# Designing a minibinder for the strand edge of a thioesterase

An exposed β-strand poses two chemical problems at once. Its backbone amides and carbonyls need hydrogen-bond partners in place of water, while its side chains, here a mixture of hydrophobic, aromatic and acidic groups, need compatible neighbours. The target is a thioesterase family protein from Gammaproteobacteria, and the binder has 70 residues.

Target sequence: MRVTMPTPEQVRQLPELARVRVPKEWEDMNGHVNVKHHLTMYDLTSDPLLELLGISEEWVRTQRVGLFDLEHHIWFLQEVHVGEEISLFLRFTARNEKRVQGHVFLLNITHDRLASVVEFVSAAADLDARRTVPLPVVVANGIDVLMARQRALDWTAPPSGAISI

Starting binder sequence: SVTLPNGITVEAEVDNPDVEVTIEIDEDDDDTANITIKPKEDTLLPFELEIDITGWSASVPFSYHIRREF

Modelled complex:
Amino acid sequence: MRVTMPTPEQVRQLPELARVRVPKEWEDMNGHVNVKHHLTMYDLTSDPLLELLGISEEWVRTQRVGLFDLEHHIWFLQEVHVGEEISLFLRFTARNEKRVQGHVFLLNITHDRLASVVEFVSAAADLDARRTVPLPVVVANGIDVLMARQRALDWTAPPSGAISI
Amino acid sequence: SVTLPNGITVEAEVDNPDVEVTIEIDEDDDDTANITIKPKEDTLLPFELEIDITGWSASVPFSYHIRREF
């Protein structure tokens, strides 16, 4: 299903979680950077996300609650190449008692082009029991603050059509 | 694995024998590969998902979707 993507200018209105320059080690013998490294870059957003929500790593470790991806849809739009500068931006779109839905946008800064987008649903889970639990209040509140800021944006995040909370 | 009409091949594997993975082309969007992950138990089992993409030429858009079933 085709969707309308935001422009690089629109994406830059969102919180930036990570910035990385594509390392030489991701290039194969044909000069291509395998698309799996878009996932590698998405993994870099985990710690910055907690920081954005105002949640310490100590709190996460002592509470034994984490966020787990239940579902995601990834659009691959453009390849990236060694030496290019990439930034990742976050938009939360919805949440309920246990789950949060959002997007991460992978923007190629060097060429001013959107390289990929992920739409995700994550749930809070007890790390010991390996079962979903309600979002901790501090997490839910942080998400709500960010979503309230986003109400002023004049564009909507692209829906995959397959994800709902 | 599946091969999309645009020639892109998507493969998915997991490293946990108690987790089942299937892959098929989306019935409504043939530029999308759907990957379903189903643990044998109704819990959040640890696993590593390996996805291999071949045949992607620059600027040819495609997607994949991952869903866990319980």

Every structure and every change in binding described here is computed, and none has been checked by experiment.

At the start, the binder's last strand pairs with the target: binder F62, Y64, I66 and R68 form backbone hydrogen bonds with target F76, I74, H72 and L70, respectively. All mutations are in the binder, and each variant is compared with the baseline, the best design so far.

## The paired strand and its surroundings

Problem: What does the loop mutation L45V do?

Solution: Predicted binding is essentially unchanged, and the baseline keeps leucine. L45 only grazes target R130, and the shorter valine has no lasting contact, so that touch probably contributes little.

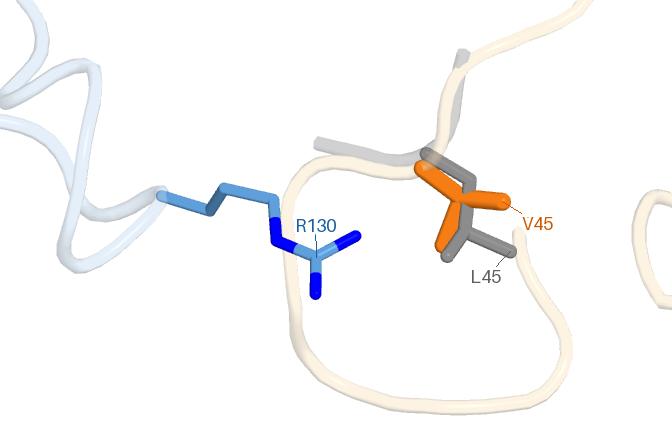
L45V beside target R130, with the old side chain in gray, the new one in orange and the target in blue. The close-ups each come from a single predicted structure, whose polar contacts are dashed; the description keeps to bonds found in a majority of the models.

Problem: How do S63Y and H65A, both in the paired strand, fare together?

Solution: They bring a predicted loss and are dropped. Binder S63 and H65 both lie against target H73, and H65 also hydrogen-bonds to it and contacts target A162 and I163. The variant sits differently, with Y63 brushing target K36 and A65 making no steady contact. Either the added bulk or the missing imidazole could be responsible.

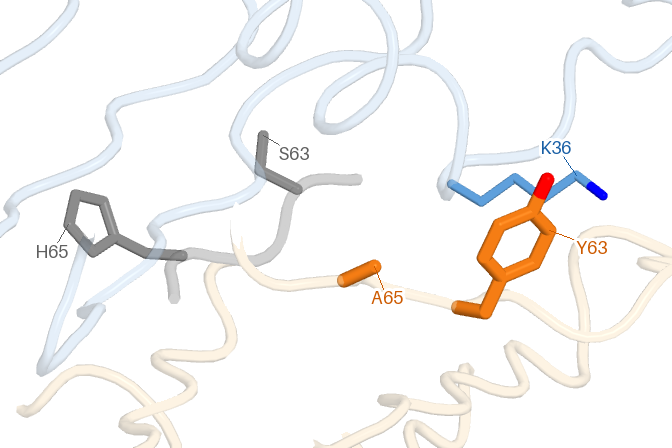
S63Y and H65A with target K36, the old binder overlaid on the new pose.

Problem: What follows from I37V, in the binder's fourth strand?

Solution: It is predicted to be tolerated, without benefit, and is not kept. Neither side chain holds a target contact. Elsewhere, binder A58 loses its packing against target E79, at no apparent cost.

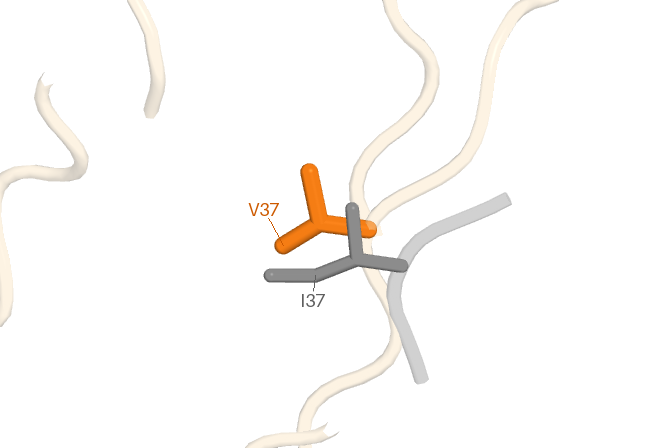
I37V, with no target residue near enough to draw.

Problem: How does the paired strand respond to Y64Q?

Solution: Predicted binding is reduced, so tyrosine stays. Y64 bonds to the backbone of target I74 and rests against I74 and F76, whereas the variant cannot be placed reliably. Glutamine offers the same backbone groups, which suggests that the ring's hydrophobic packing helps secure the pairing.

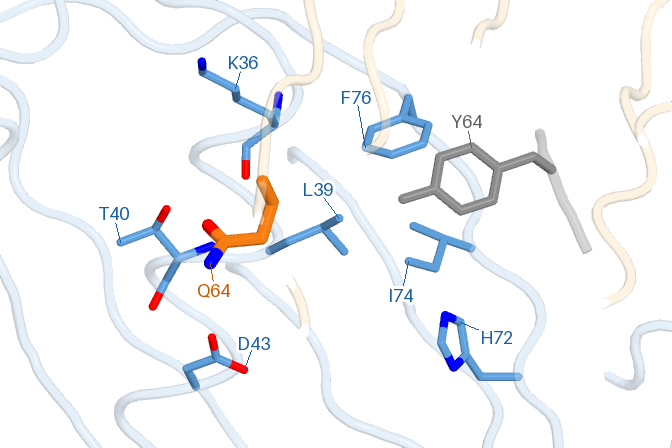
Y64Q overlaid on the earlier pose, with target residues including L39, H72, I74 and F76.

## Around target F76 and E79

Problem: What is the effect of A58G, in the loop before the paired strand?

Solution: The result is a predicted gain, and this variant becomes the baseline. Alanine rests against target E79, while glycine forms a backbone-to-backbone hydrogen bond with it. Binder W56 also gains packing with target L77, and binder Y64 with target L39. Glycine's wider range of backbone angles may let the loop settle closer.

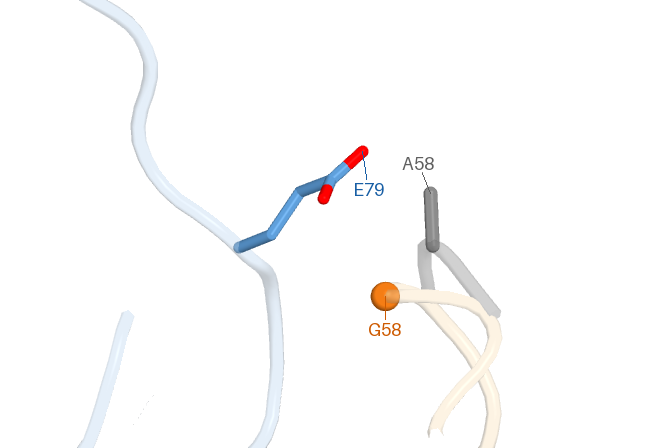
A58G beside target E79.

Problem: What happens when S59G in that loop accompanies F62L in the strand?

Solution: Predicted binding is greatly reduced, and neither is kept. In the baseline, S59 skims target L77, while F62 both pairs with and packs against target F76. The variant has no dependable bound arrangement. A looser loop, the lost aromatic ring or both might explain this.

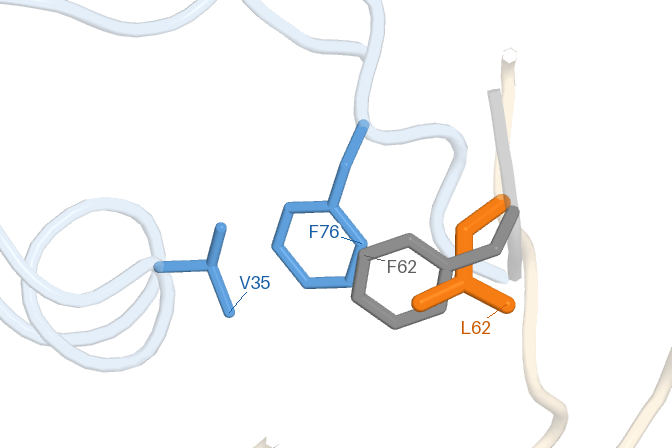
F62L with target V35 and F76.

Problem: How does Y64R fare alongside F70I, at the binder's C-terminus?

Solution: The pair is predicted to be severely damaging and is discarded. Binder Y64 lies against target L39, I74 and F76, and binder F70 against target L70, but the variant finds no convincing placement. A charge among hydrophobic groups is a plausible cause, consistent with Y64Q, although F70I may share the blame.

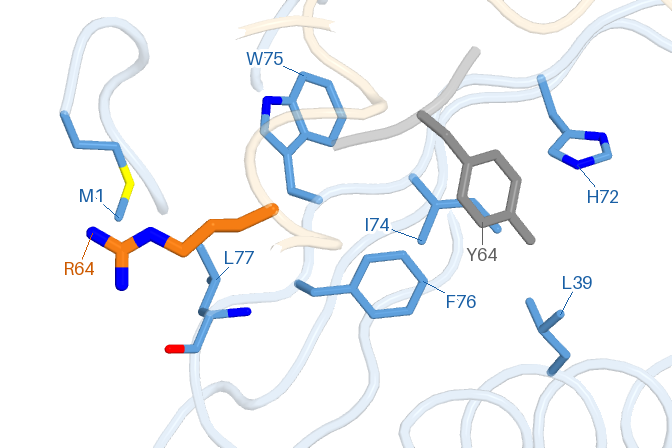
Y64R overlaid on the earlier pose, with target residues including L39, I74 and F76.

Problem: What does S59P do in the loop?

Solution: It gives a predicted loss, so serine remains. Proline retains the faint contact with target L77 and adds one with Q78. Binder P61 gains packing against target L77, while binder H65 loses packing against target E71. Proline's constrained backbone may shift the adjoining strand.

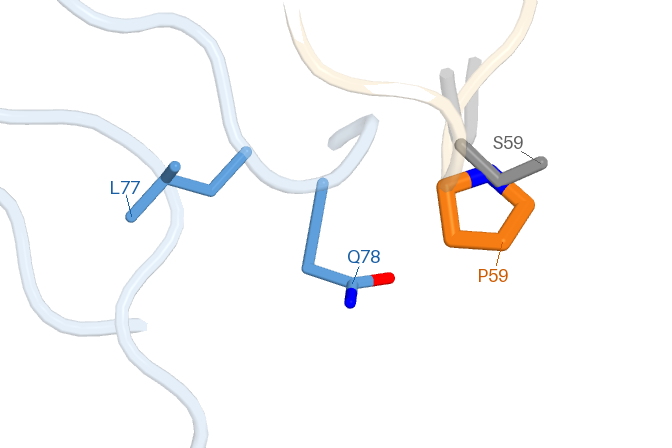
S59P beside target L77 and Q78.

Problem: What comes of I53K, in the binder's fifth strand?

Solution: A large predicted loss follows, and isoleucine is retained. I53 packs against V35 in a target helix, and its backbone hydrogen-bonds to target N34. With lysine, the binder's position becomes uncertain, probably because this hydrophobic spot cannot compensate for stripping water from a charge.

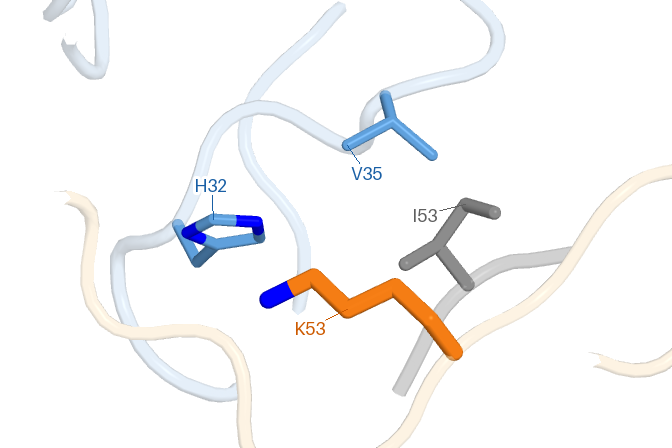
I53K with target H32 and V35.

## Along the strand and toward target R131

Problem: What is the combined effect of S59Q in the loop and H65Y in the paired strand?

Solution: Predicted binding is reduced, and the baseline stands. Q59 gives up serine's light touch on target L77. Y65 preserves histidine's packing against target E71, H73, A162 and I163 and its hydrogen bond to E71, but loses the one to H73. That bond may matter, though the two mutations cannot be separated.

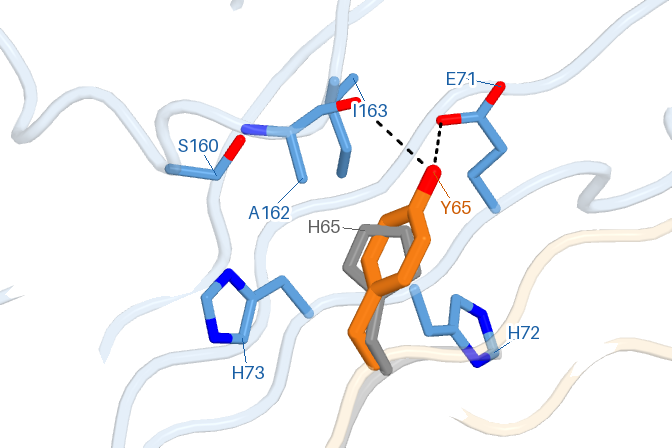
H65Y with target residues including E71, H73, A162 and I163.

Problem: How does P39E, in the fourth strand, affect the design?

Solution: It is predicted to be advantageous and joins the baseline. Neither residue has a steady target contact, but binder T43 now packs against target R131. The effect is presumably indirect: replacing proline restores a backbone NH and may let the following loop reposition.

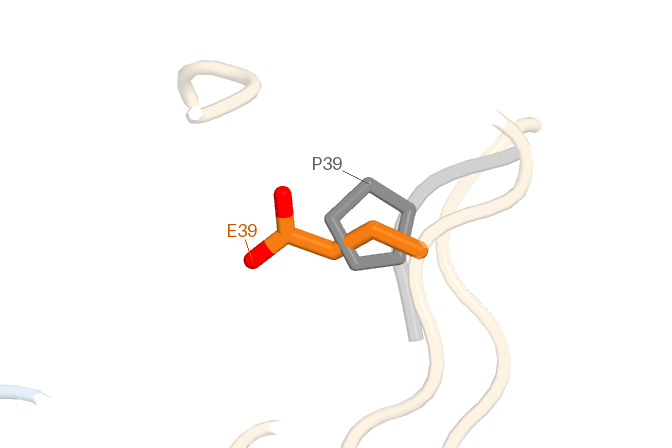
P39E, with no target residue within drawing range.

Problem: What does F62L do on its own?

Solution: It is predicted to be damaging, so phenylalanine stays. Leucine keeps the backbone bond and packing with target F76, and binder I51 gains contact with target L39. However, binder G58 loses its hydrogen bond to target E79, and binder S63 loses those to target H73 and the I74 backbone. The ring may help position its neighbours. The larger loss with S59G hints that glycine added harm there, though the baselines differ.

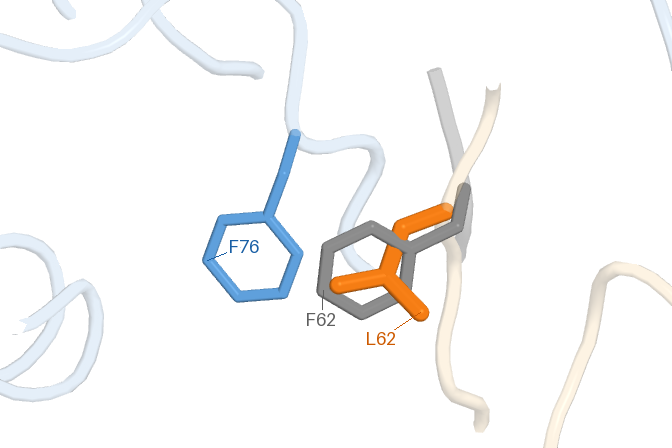
F62L beside target F76.

Problem: What results from the loop mutation T43I?

Solution: Predicted binding stays about level, and the mutation is not adopted. Threonine contacts target R131, and isoleucine reaches both R130 and R131. Arginine's hydrocarbon stem can accommodate a hydrophobic neighbour, but the extra contact brings no evident reward.

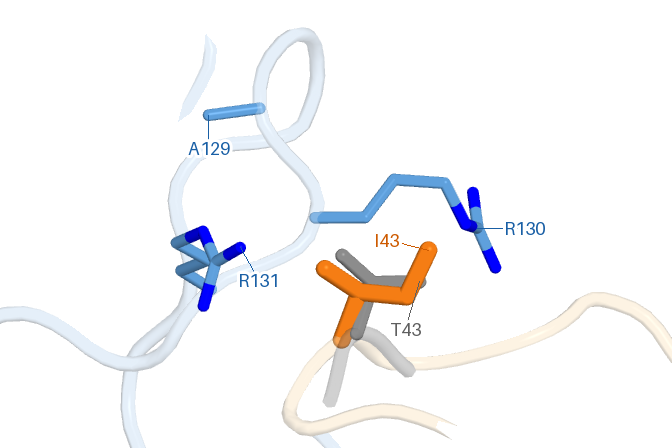
T43I with target A129, R130 and R131.

Problem: How does S57D fare in the loop before the paired strand?

Solution: It is predicted to be tolerated but is not carried forward. Both side chains only brush target E79. Binder G58 loses its backbone bond to E79 while binder P61 gains packing against target L77, so either these changes offset each other or that bond alone counts for little.

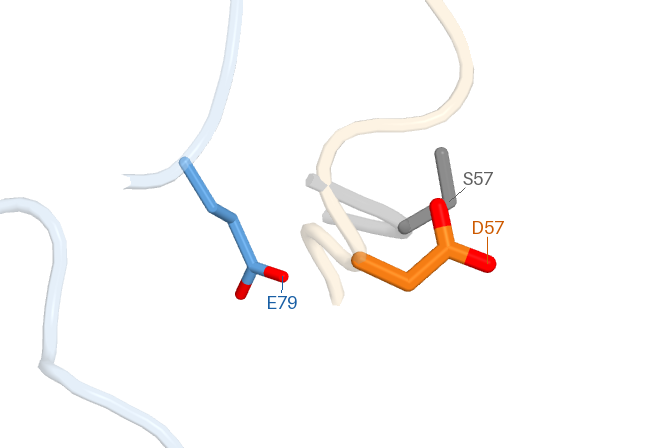
S57D beside target E79.

Problem: What happens when I66V shortens a side chain in the paired strand?

Solution: Predicted binding is improved, giving a new baseline. Valine makes the same backbone bond and packing with target H72 as isoleucine, and binder D29 gains a hydrogen bond to the backbone of target M1. Both side chains are β-branched and suit strands, and the local contacts do not explain the preference.

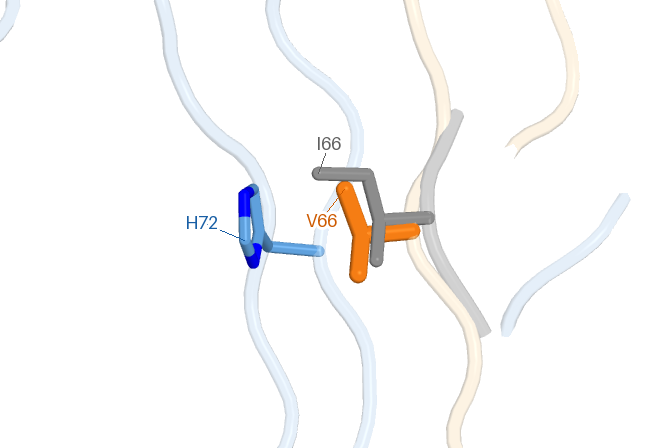
I66V beside target H72.

## The rim of the interface and beyond

Problem: What do S1G, at the N-terminus, and E50T, in the fifth strand, do together?

Solution: They yield a predicted gain, and both enter the baseline. Neither position steadily contacts the target before or after, but binder R67 gains a hydrogen bond to the backbone of target A162. Threonine's preference for strands might help, though neither mutation can be credited alone.

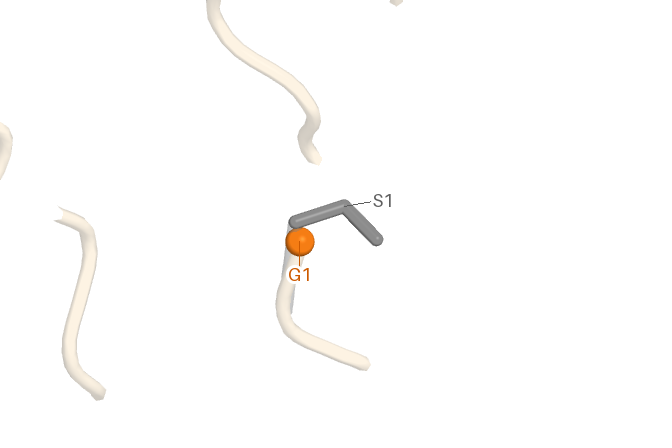
S1G, with no target residue close enough to show.

Problem: What is the effect of placing a charge in the fourth strand with I37K?

Solution: Predicted binding is roughly unchanged, and isoleucine remains. Unlike I37, lysine just reaches target L70. Meanwhile, binder S63 loses its bond to the target I74 backbone, and target E71 loses packing from binder H65 and a salt bridge from binder R67. The contacts do not reveal why this costs so little.

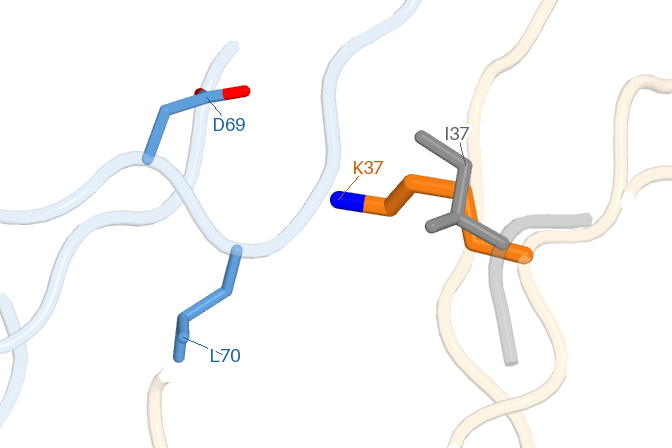
I37K with target D69 and L70.

Problem: How does the loop mutation T43L compare with the baseline?

Solution: It is predicted to be neutral and is left out. In this baseline, threonine merely grazes target R130, as does leucine, while binder D29 gains packing against target M1. Together with T43I, this suggests a permissive position.

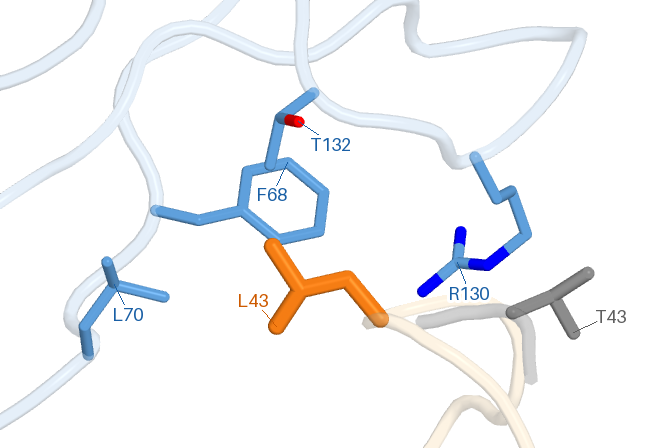
T43L with target F68, L70, R130 and T132, the old binder overlaid on the new pose.

## The whole interface

The best design carries S1G, P39E, E50T, A58G and I66V. Its predicted binding is greatly improved over the start, and its interface is modelled with confidence.

Final binder sequence: GVTLPNGITVEAEVDNPDVEVTIEIDEDDDDTANITIKEKEDTLLPFELTIDITGWSGSVPFSYHVRREF

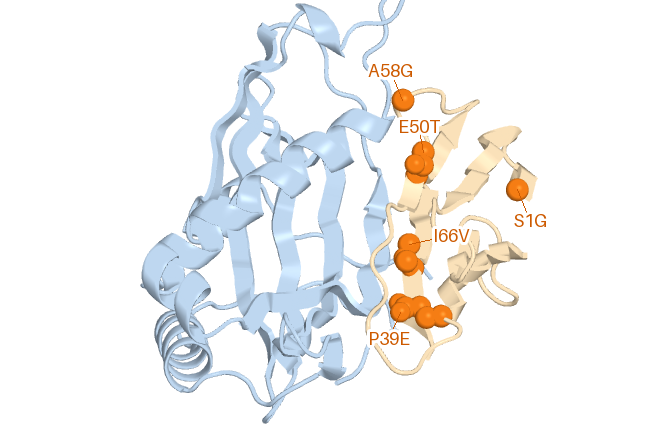
The final complex, with the target in pale blue, the binder in pale orange and side chains that differ from the start as orange spheres.

The predictions favor a strand whose positions 62, 64, 66 and 68 pair with the backbone of target F76, I74, H72 and L70. They prefer aromatic rings at binder 62 and 64 against target F76, and valine over isoleucine at 66. Between these, polar binder residues S63, H65 and R67 supply hydrogen bonds and a salt bridge around target H73 and E71.

On one flank, the favored design covers target V35 and F76 with hydrophobic I53 and W56, and places glycine at 58 beside target E79. On the other, binder D42 forms a salt bridge with target R131, while binder L44 and P46 lie against target R130. Away from direct contact, glutamate is preferred to proline at binder 39.

The predictions argue against lysine at binder 53, proline at 59, leucine at 62, a polar replacement for the ring at 64 and, less certainly, any replacement of H65. The substitutions tried at 37, 43, 45 and 57 make little predicted difference.